The target was a DUF4440 domain-containing protein from Chromobacterium. The site combined a helix, neighboring strands bearing several arginines, and loops that included an acidic stretch.

Target sequence: MEDTDRLYRHLIDKEAALLTKAIRRDVAMLDRMIADDFLEFGASGTAFGKREVLQQLPAAEDGPAIHAQDFQARRLGEDVVQITFKSVRAPASSAPRYTLRSSIWRRRDNAWQMVFHQGTVTEPFAVV

Starting antibody Fv: VH: EVQLVESGGGLVQPGGSLKLSCAASGFDFGSHGMNWVRQAPGKGLEWVARISSYVFEGDTYYADSVKDRFTISRDDSKNTAYLQMNNLKTEDTAVYYCARLPGKKQPGFAYWGQGTLVTVSS VL: QTVVTQEPSLTVSPGGTVTLTCGSSTGAVTDKNYANWVQQKPGQAPRGLIGSTDKRASGTPARFSGSLLGGKAALTLSGVQPEDEAEYYCLLLYDGIRVFGGGTKLTVL

A model of the two together, with the target as the first chain:
Amino acid sequence: MEDTDRLYRHLIDKEAALLTKAIRRDVAMLDRMIADDFLEFGASGTAFGKREVLQQLPAAEDGPAIHAQDFQARRLGEDVVQITFKSVRAPASSAPRYTLRSSIWRRRDNAWQMVFHQGTVTEPFAVV
Amino acid sequence: EVQLVESGGGLVQPGGSLKLSCAASGFDFGSHGMNWVRQAPGKGLEWVARISSYVFEGDTYYADSVKDRFTISRDDSKNTAYLQMNNLKTEDTAVYYCARLPGKKQPGFAYWGQGTLVTVSS
Amino acid sequence: QTVVTQEPSLTVSPGGTVTLTCGSSTGAVTDKNYANWVQQKPGQAPRGLIGSTDKRASGTPARFSGSLLGGKAALTLSGVQPEDEAEYYCLLLYDGIRVFGGGTKLTVL
């Protein structure tokens, strides 16, 4: 059993999918995965919502691959899960940037959507 | 309407440092990536650096010729991009332009500043 | 290292048609290189004409068109005007970095 373990795997897979170029370019998929009241505190210190994500993320030229590791999930309520993980951004032309990340996922009408995301720049960690 | 104004150029000796600024107006600055492009006297254009919008967390990119010596940054609250240039070499002598990355409605590097001259000589 | 190659100079008569090309040392140019075309007249700052291979910037005359042609990016001017005399630069994207070509000096005679 394992309903909680299946849920955590499902949401971790959705979180990881949002890091991929395929999903980031798919406006309809982003719209389904991100809550209308979504808030992000970006690692650069700017707060923004779903409108900015839908306007900017699909329109971008190719960016660096984002590596993510050390996913953890914990349930904060019946319809609320927090996911934490570490990410590394390493554009070919720049030093890597290491970030701690936290997301809040919320279920409404049997659909889970990301309602909050925060990145915090940190010191280098071992990349697996 | 859209304006980009560079400043901070000047004369500096090899090994020295300068910080360039690009003051932007007439558009939602934080939503756009910004670039620095340089042109040595009598030569063509050379792309130098790019910084992405806040949705991409300000990712930075550099030409090999300036990597590890130059740092691009931005302050969206001041509508300003910066280029910190360290360990300057004579081959860094150029007019430095800032330019806005294209958006869907404004493709191409449609908006450029008028440039600021950096001279690196003994 | 990566080199982007343009014709050094071209000449065209007013009203004529000319095509400038932009080749890559890494292979065929594709839409993933997000080719940009930039115009620069003497003593002036550069100005963007075309982005993402074939998208005209606001204010770019319709006589300018961008395309991919024979594994290169191409800028075609149809019905060239005297004011089109300028230097034209191609800019290609590679893994987040960008590389300018050497520029083409277009003379209108």

All structures and outcomes here were computed rather than measured, and real binding may differ. Numbering is sequential along each chain. Antibody residues are labeled heavy or light, and unlabeled residues belong to the target.

## Variant 1: heavy G58→F

Heavy G58, in CDR-H2, only grazed S44 and R97. Swapping it for phenylalanine was predicted to be advantageous, and this became the parent sequence. The ring rested against S44, and the heavy F56 backbone gained a hydrogen bond to R89. Replacing a flexible glycine may have steadied the loop as well as adding surface.

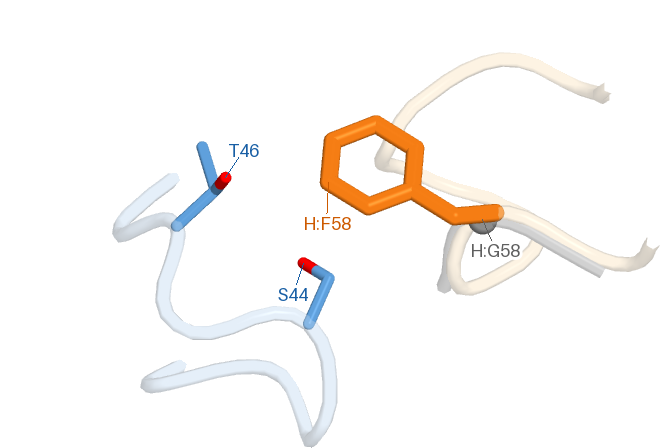
Heavy G58→F beside S44 and T46, with the old residue gray, the new one orange and target residues blue. Here and below, any dashes link polar atoms that lie close in one sampled model; the text counts only contacts that most of the models share.

## Variant 2: heavy Y54→W and heavy F56→R

Heavy Y54 lay against T46 and F48 and hydrogen-bonded to Q56, while heavy F56 covered Q56, L57 and A60. The pair came out far behind in the prediction. No reliable binding geometry emerged, so crowding by tryptophan and misplacement of arginine's charge remained guesses.

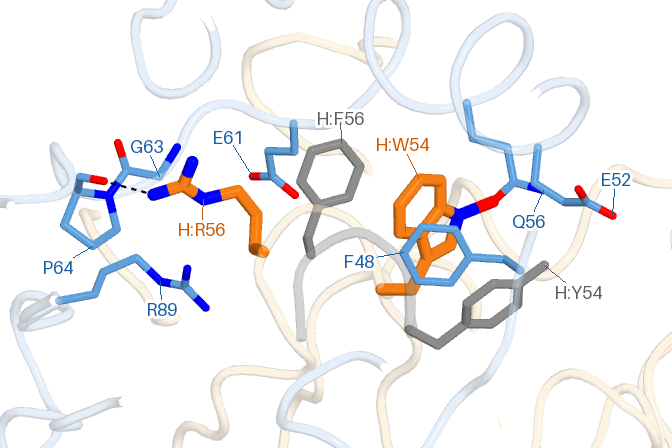
Heavy Y54→W and heavy F56→R near F48, Q56, E61 and R89.

## Variant 3: heavy V55→H

Heavy V55 nestled against F48 and Q56. Histidine here was predicted to diminish binding sharply. The complex could not be modelled with confidence, but a polar ring plausibly suited the surface of F48 less than an aliphatic group did.

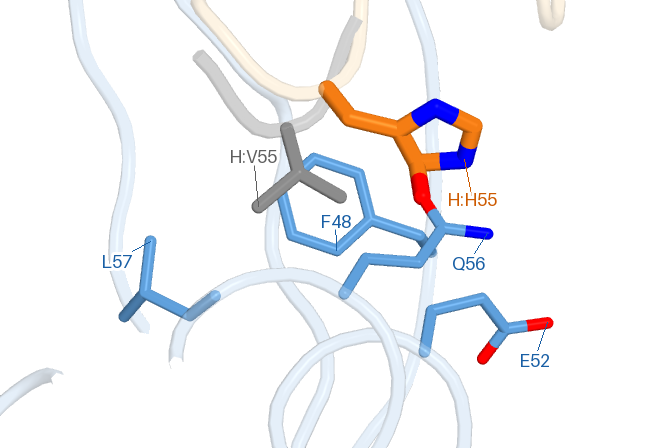
Heavy V55→H among F48, E52, Q56 and L57.

## Variant 4: heavy E57→L and light R98→S

Heavy E57, though close to acidic E40, formed salt bridges with R89, R97 and R101. Light R98 paired with E61. This variant was expected to be a much weaker binder, and its placement was uncertain. Both swaps removed complementary charges, so either could have been responsible.

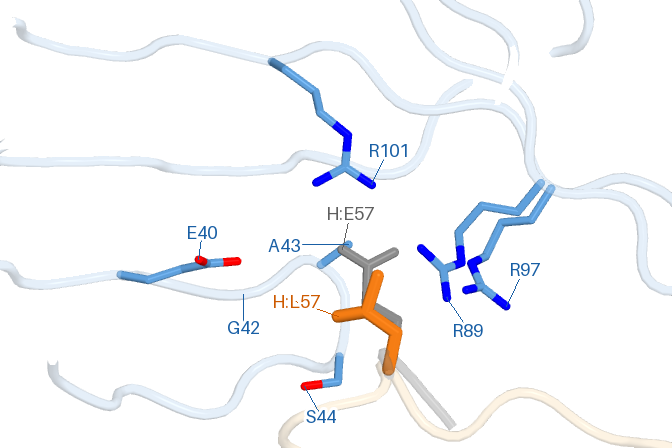
Heavy E57→L overlaid on the parent's pose, with E40, R89, R97 and R101.

## Variant 5: heavy V55→L and heavy F56→E

Heavy V55 touched F48 and Q56, and heavy F56 touched Q56, L57 and A60. The swaps were predicted to be tolerated, with no real gain, so the parent sequence stayed. Leucine kept valine's partners. Glutamate retained A60 and the backbone bond to R89 and hydrogen-bonded to the E61 backbone, while heavy S53 lost its bond to Q56. Gains and losses may have canceled.

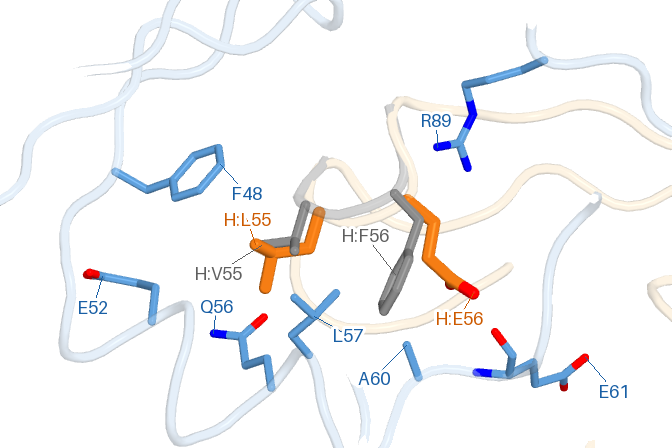
Heavy V55→L and heavy F56→E with F48, Q56, A60, E61 and R89.

## Variant 6: heavy E57→D and light D95→H

Heavy E57 engaged the arginine cluster, and light D95 paired with K21 while sitting near acidic D62. Together, the swaps were predicted to diminish binding. The shorter aspartate still bridged to R89 and R101 but not R97, and histidine gave up K21. Reach may therefore have mattered alongside charge, although the two losses could not be separated.

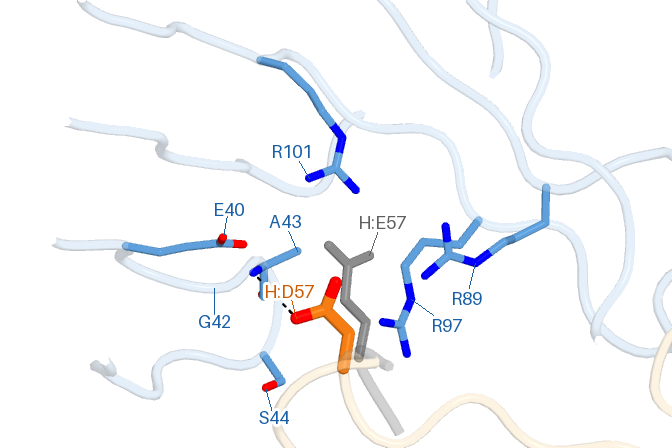
Heavy E57→D with A43, R89, R97 and R101.

## Variant 7: heavy D59→L and heavy K105→H

Heavy D59 formed salt bridges with R89 and R97 and touched P91, while heavy K105 leaned on A59. The combination was predicted to be severely damaging and gave no dependable structure. Removing an acid beside arginines was a likely cause, though histidine may have contributed.

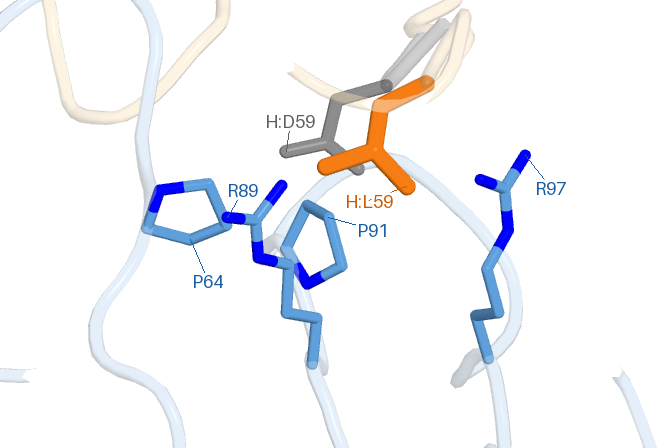
Heavy D59→L with P64, R89, P91 and R97.

## Variant 8: heavy V55→A and light G96→Y

Heavy V55 contacted F48 and Q56, whereas light G96 only brushed D62. The prediction put this variant far behind, with no clear binding mode. Alanine may have been too small to cover F48, or tyrosine too large for its place in CDR-L3.

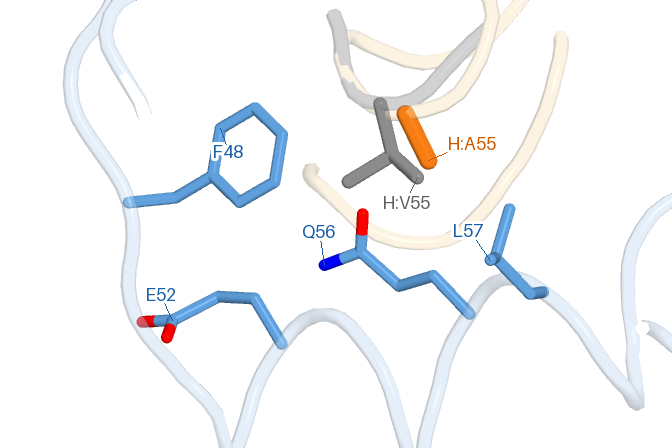
Heavy V55→A with F48, E52, Q56 and L57.

## Variant 9: heavy K104→F and light K32→D

Heavy K104, in CDR-H3, touched E61 but sat near positively charged R25. Light K32, in CDR-L1, had no lasting target contact. The swaps were predicted to boost binding, and both entered the parent sequence.

Phenylalanine lay against R25 and A59, making a backbone hydrogen bond with the latter, and heavy S31 gained a bond to Q56. Aspartate sat near the like charge of D62, which offered no obvious benefit. Less repulsion around R25 was a plausible explanation, but neither swap was tested alone.

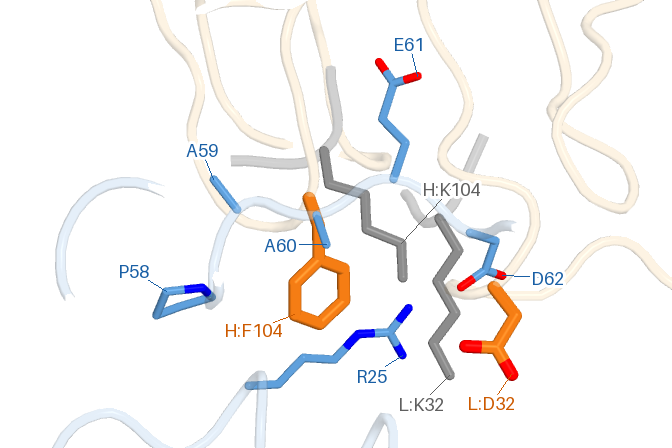
Heavy K104→F and light K32→D with R25, A59, E61 and D62.

## Variant 10: heavy S53→T and heavy V55→L

Heavy S53 hydrogen-bonded to Q56, and heavy V55 touched Q56 and F48. This variant came out ahead in the prediction and became the parent sequence. Threonine kept the bond and added packing against Q56, while leucine also reached E52 and V53. Heavy S31 lost its hold on Q56.

Slightly larger side chains with unchanged chemistry probably fitted the helix more snugly. Leucine could not take sole credit, particularly since it had appeared in variant 5 without a net gain.

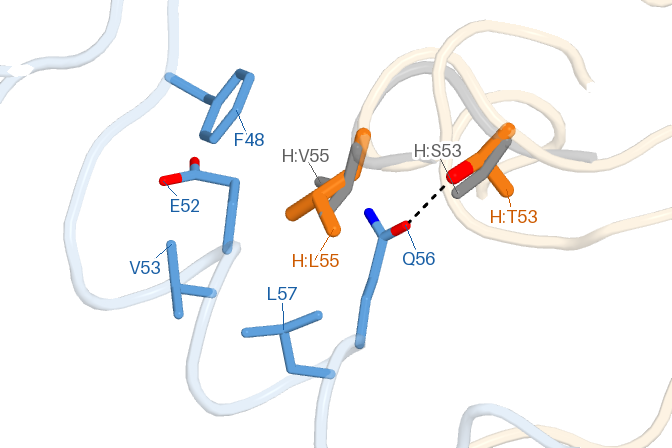
Heavy S53→T and heavy V55→L with F48, E52, V53 and Q56.

## Variant 11: heavy L55→N and heavy D59→G

Heavy L55 covered F48, E52, V53 and Q56, and heavy D59 held R89, R97 and P91. A far weaker binder was expected from these swaps, and no trustworthy pose was found. Losing hydrophobic packing, salt bridges or both could have explained it.

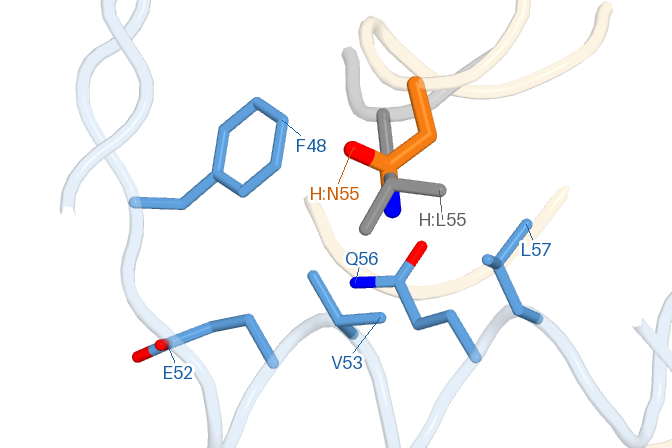
Heavy L55→N overlaid on the parent's pose, with F48, E52, V53 and Q56.

## Variant 12: heavy R50→Y and heavy L55→W

Heavy R50 skimmed E61 and D62, while heavy L55 occupied the patch around F48. Introducing the two aromatics was predicted to be highly damaging. Without a credible model of the complex, the cause stayed open, although tryptophan may have overfilled leucine's space.

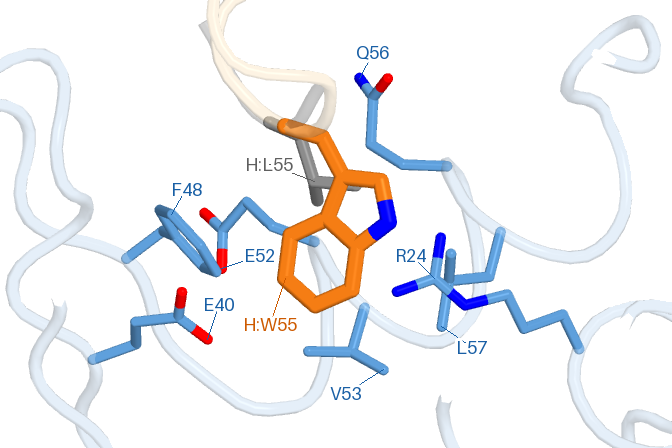
Heavy L55→W with F48, E52, V53, Q56 and L57.

## Variant 13: heavy F56→Y and heavy D59→K

Heavy F56 rested on Q56, L57 and A60, and heavy D59 paired with R89 and R97. Predicted binding diminished greatly, leaving the antibody's position unresolved. Lysine probably repelled the arginines, though a cost from tyrosine's hydroxyl could not be excluded.

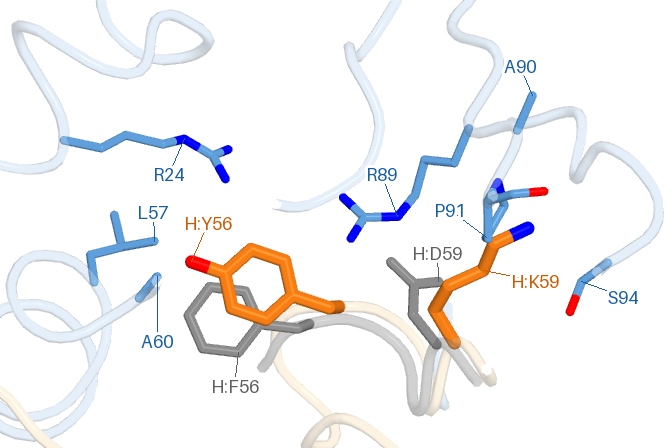
Heavy F56→Y and heavy D59→K overlaid on the parent's pose, with L57, A60, R89 and P91.

## Variant 14: heavy T53→V

Heavy T53 both touched and hydrogen-bonded to Q56. Valine, similar in shape but without the hydroxyl, came out far behind in the prediction. It hardly met Q56, heavy F56 also lost contact with that residue, and heavy T60 lost a hydrogen bond to S94. This single swap suggested that the hydroxyl helped position the whole loop.

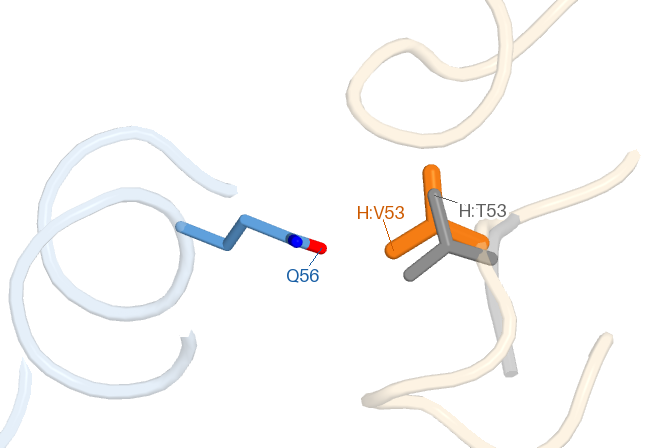
Heavy T53→V beside Q56.

## Variant 15: heavy S31→K and heavy R50→W

Heavy S31 made only glancing contact with Q55 and Q56, as did heavy R50 with E61 and D62. The variant was expected to be a weaker binder. Lysine settled against Q56, and tryptophan hydrogen-bonded to E61 and touched G63. However, heavy T53 and heavy F56 lost their packing against Q56, and heavy Y54 lost its backbone bond to S44. The new contacts seemingly displaced more useful ones.

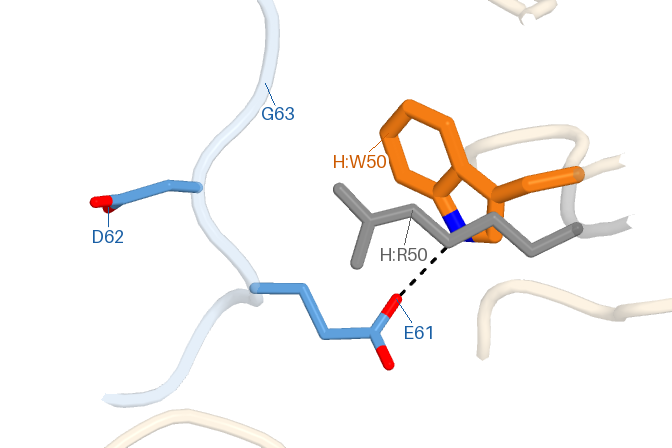
Heavy R50→W with E61, D62 and G63.

## Variant 16: light G96→A and light R98→S

Light G96 scarcely reached D62, while light R98 formed a salt bridge with E61. The pair was predicted to be very damaging. Alanine's contact remained marginal, serine found no steady partner, and light D32, light Y34 and light L93 lost contacts with R25, E61 and D62, respectively. The missing salt bridge may have loosened the light chain's grip, though alanine could also have altered the loop.

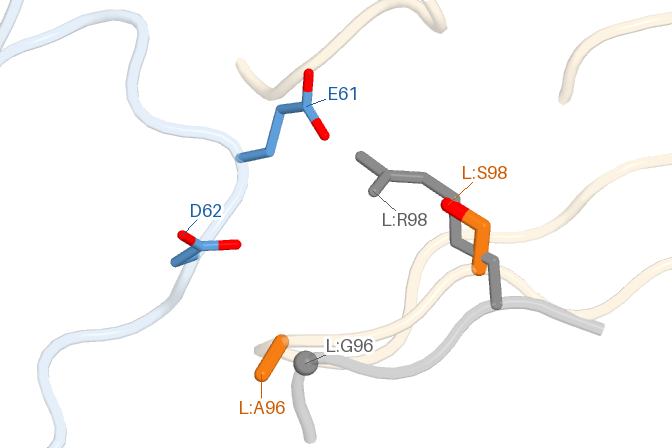
Light G96→A and light R98→S with E61 and D62.

## The resulting design

Variant 10 was the best overall and was expected to be a far stronger binder than the starting antibody. It carried heavy S53→T, heavy V55→L, heavy G58→F, heavy K104→F and light K32→D. In its confidently modelled interface, heavy F104 lay against Q55, and light D32 formed salt bridges with K21 and R25, so both had changed partners since variant 9.

Final sequence: VH: EVQLVESGGGLVQPGGSLKLSCAASGFDFGSHGMNWVRQAPGKGLEWVARISTYLFEFDTYYADSVKDRFTISRDDSKNTAYLQMNNLKTEDTAVYYCARLPGFKQPGFAYWGQGTLVTVSS VL: QTVVTQEPSLTVSPGGTVTLTCGSSTGAVTDDNYANWVQQKPGQAPRGLIGSTDKRASGTPARFSGSLLGGKAALTLSGVQPEDEAEYYCLLLYDGIRVFGGGTKLTVL

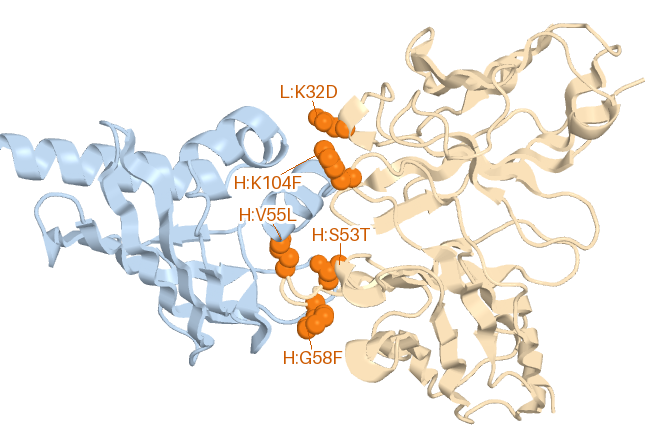
The whole final complex, with the target pale blue, the antibody pale orange and side chains changed from the start as orange spheres.

## What the predictions favored

CDR-H2 carried most of the interface. Along the helix, the predictions favored a small hydroxyl side chain at heavy 53 for Q56 and a medium aliphatic one at heavy 55 for F48. Facing the arginine cluster, they favored glutamate at heavy 57 and aspartate at heavy 59, with phenylalanine between them against S44. Paired swaps also supported arginine at light 98 for E61, phenylalanine at heavy 104 and an acid at light 32 near K21 and R25.

The changes to avoid, often judged from pairs, were removing those complementary charges, dropping the hydroxyl at heavy 53, making heavy 55 polar, tiny or bulky, and placing large aromatics at heavy 50.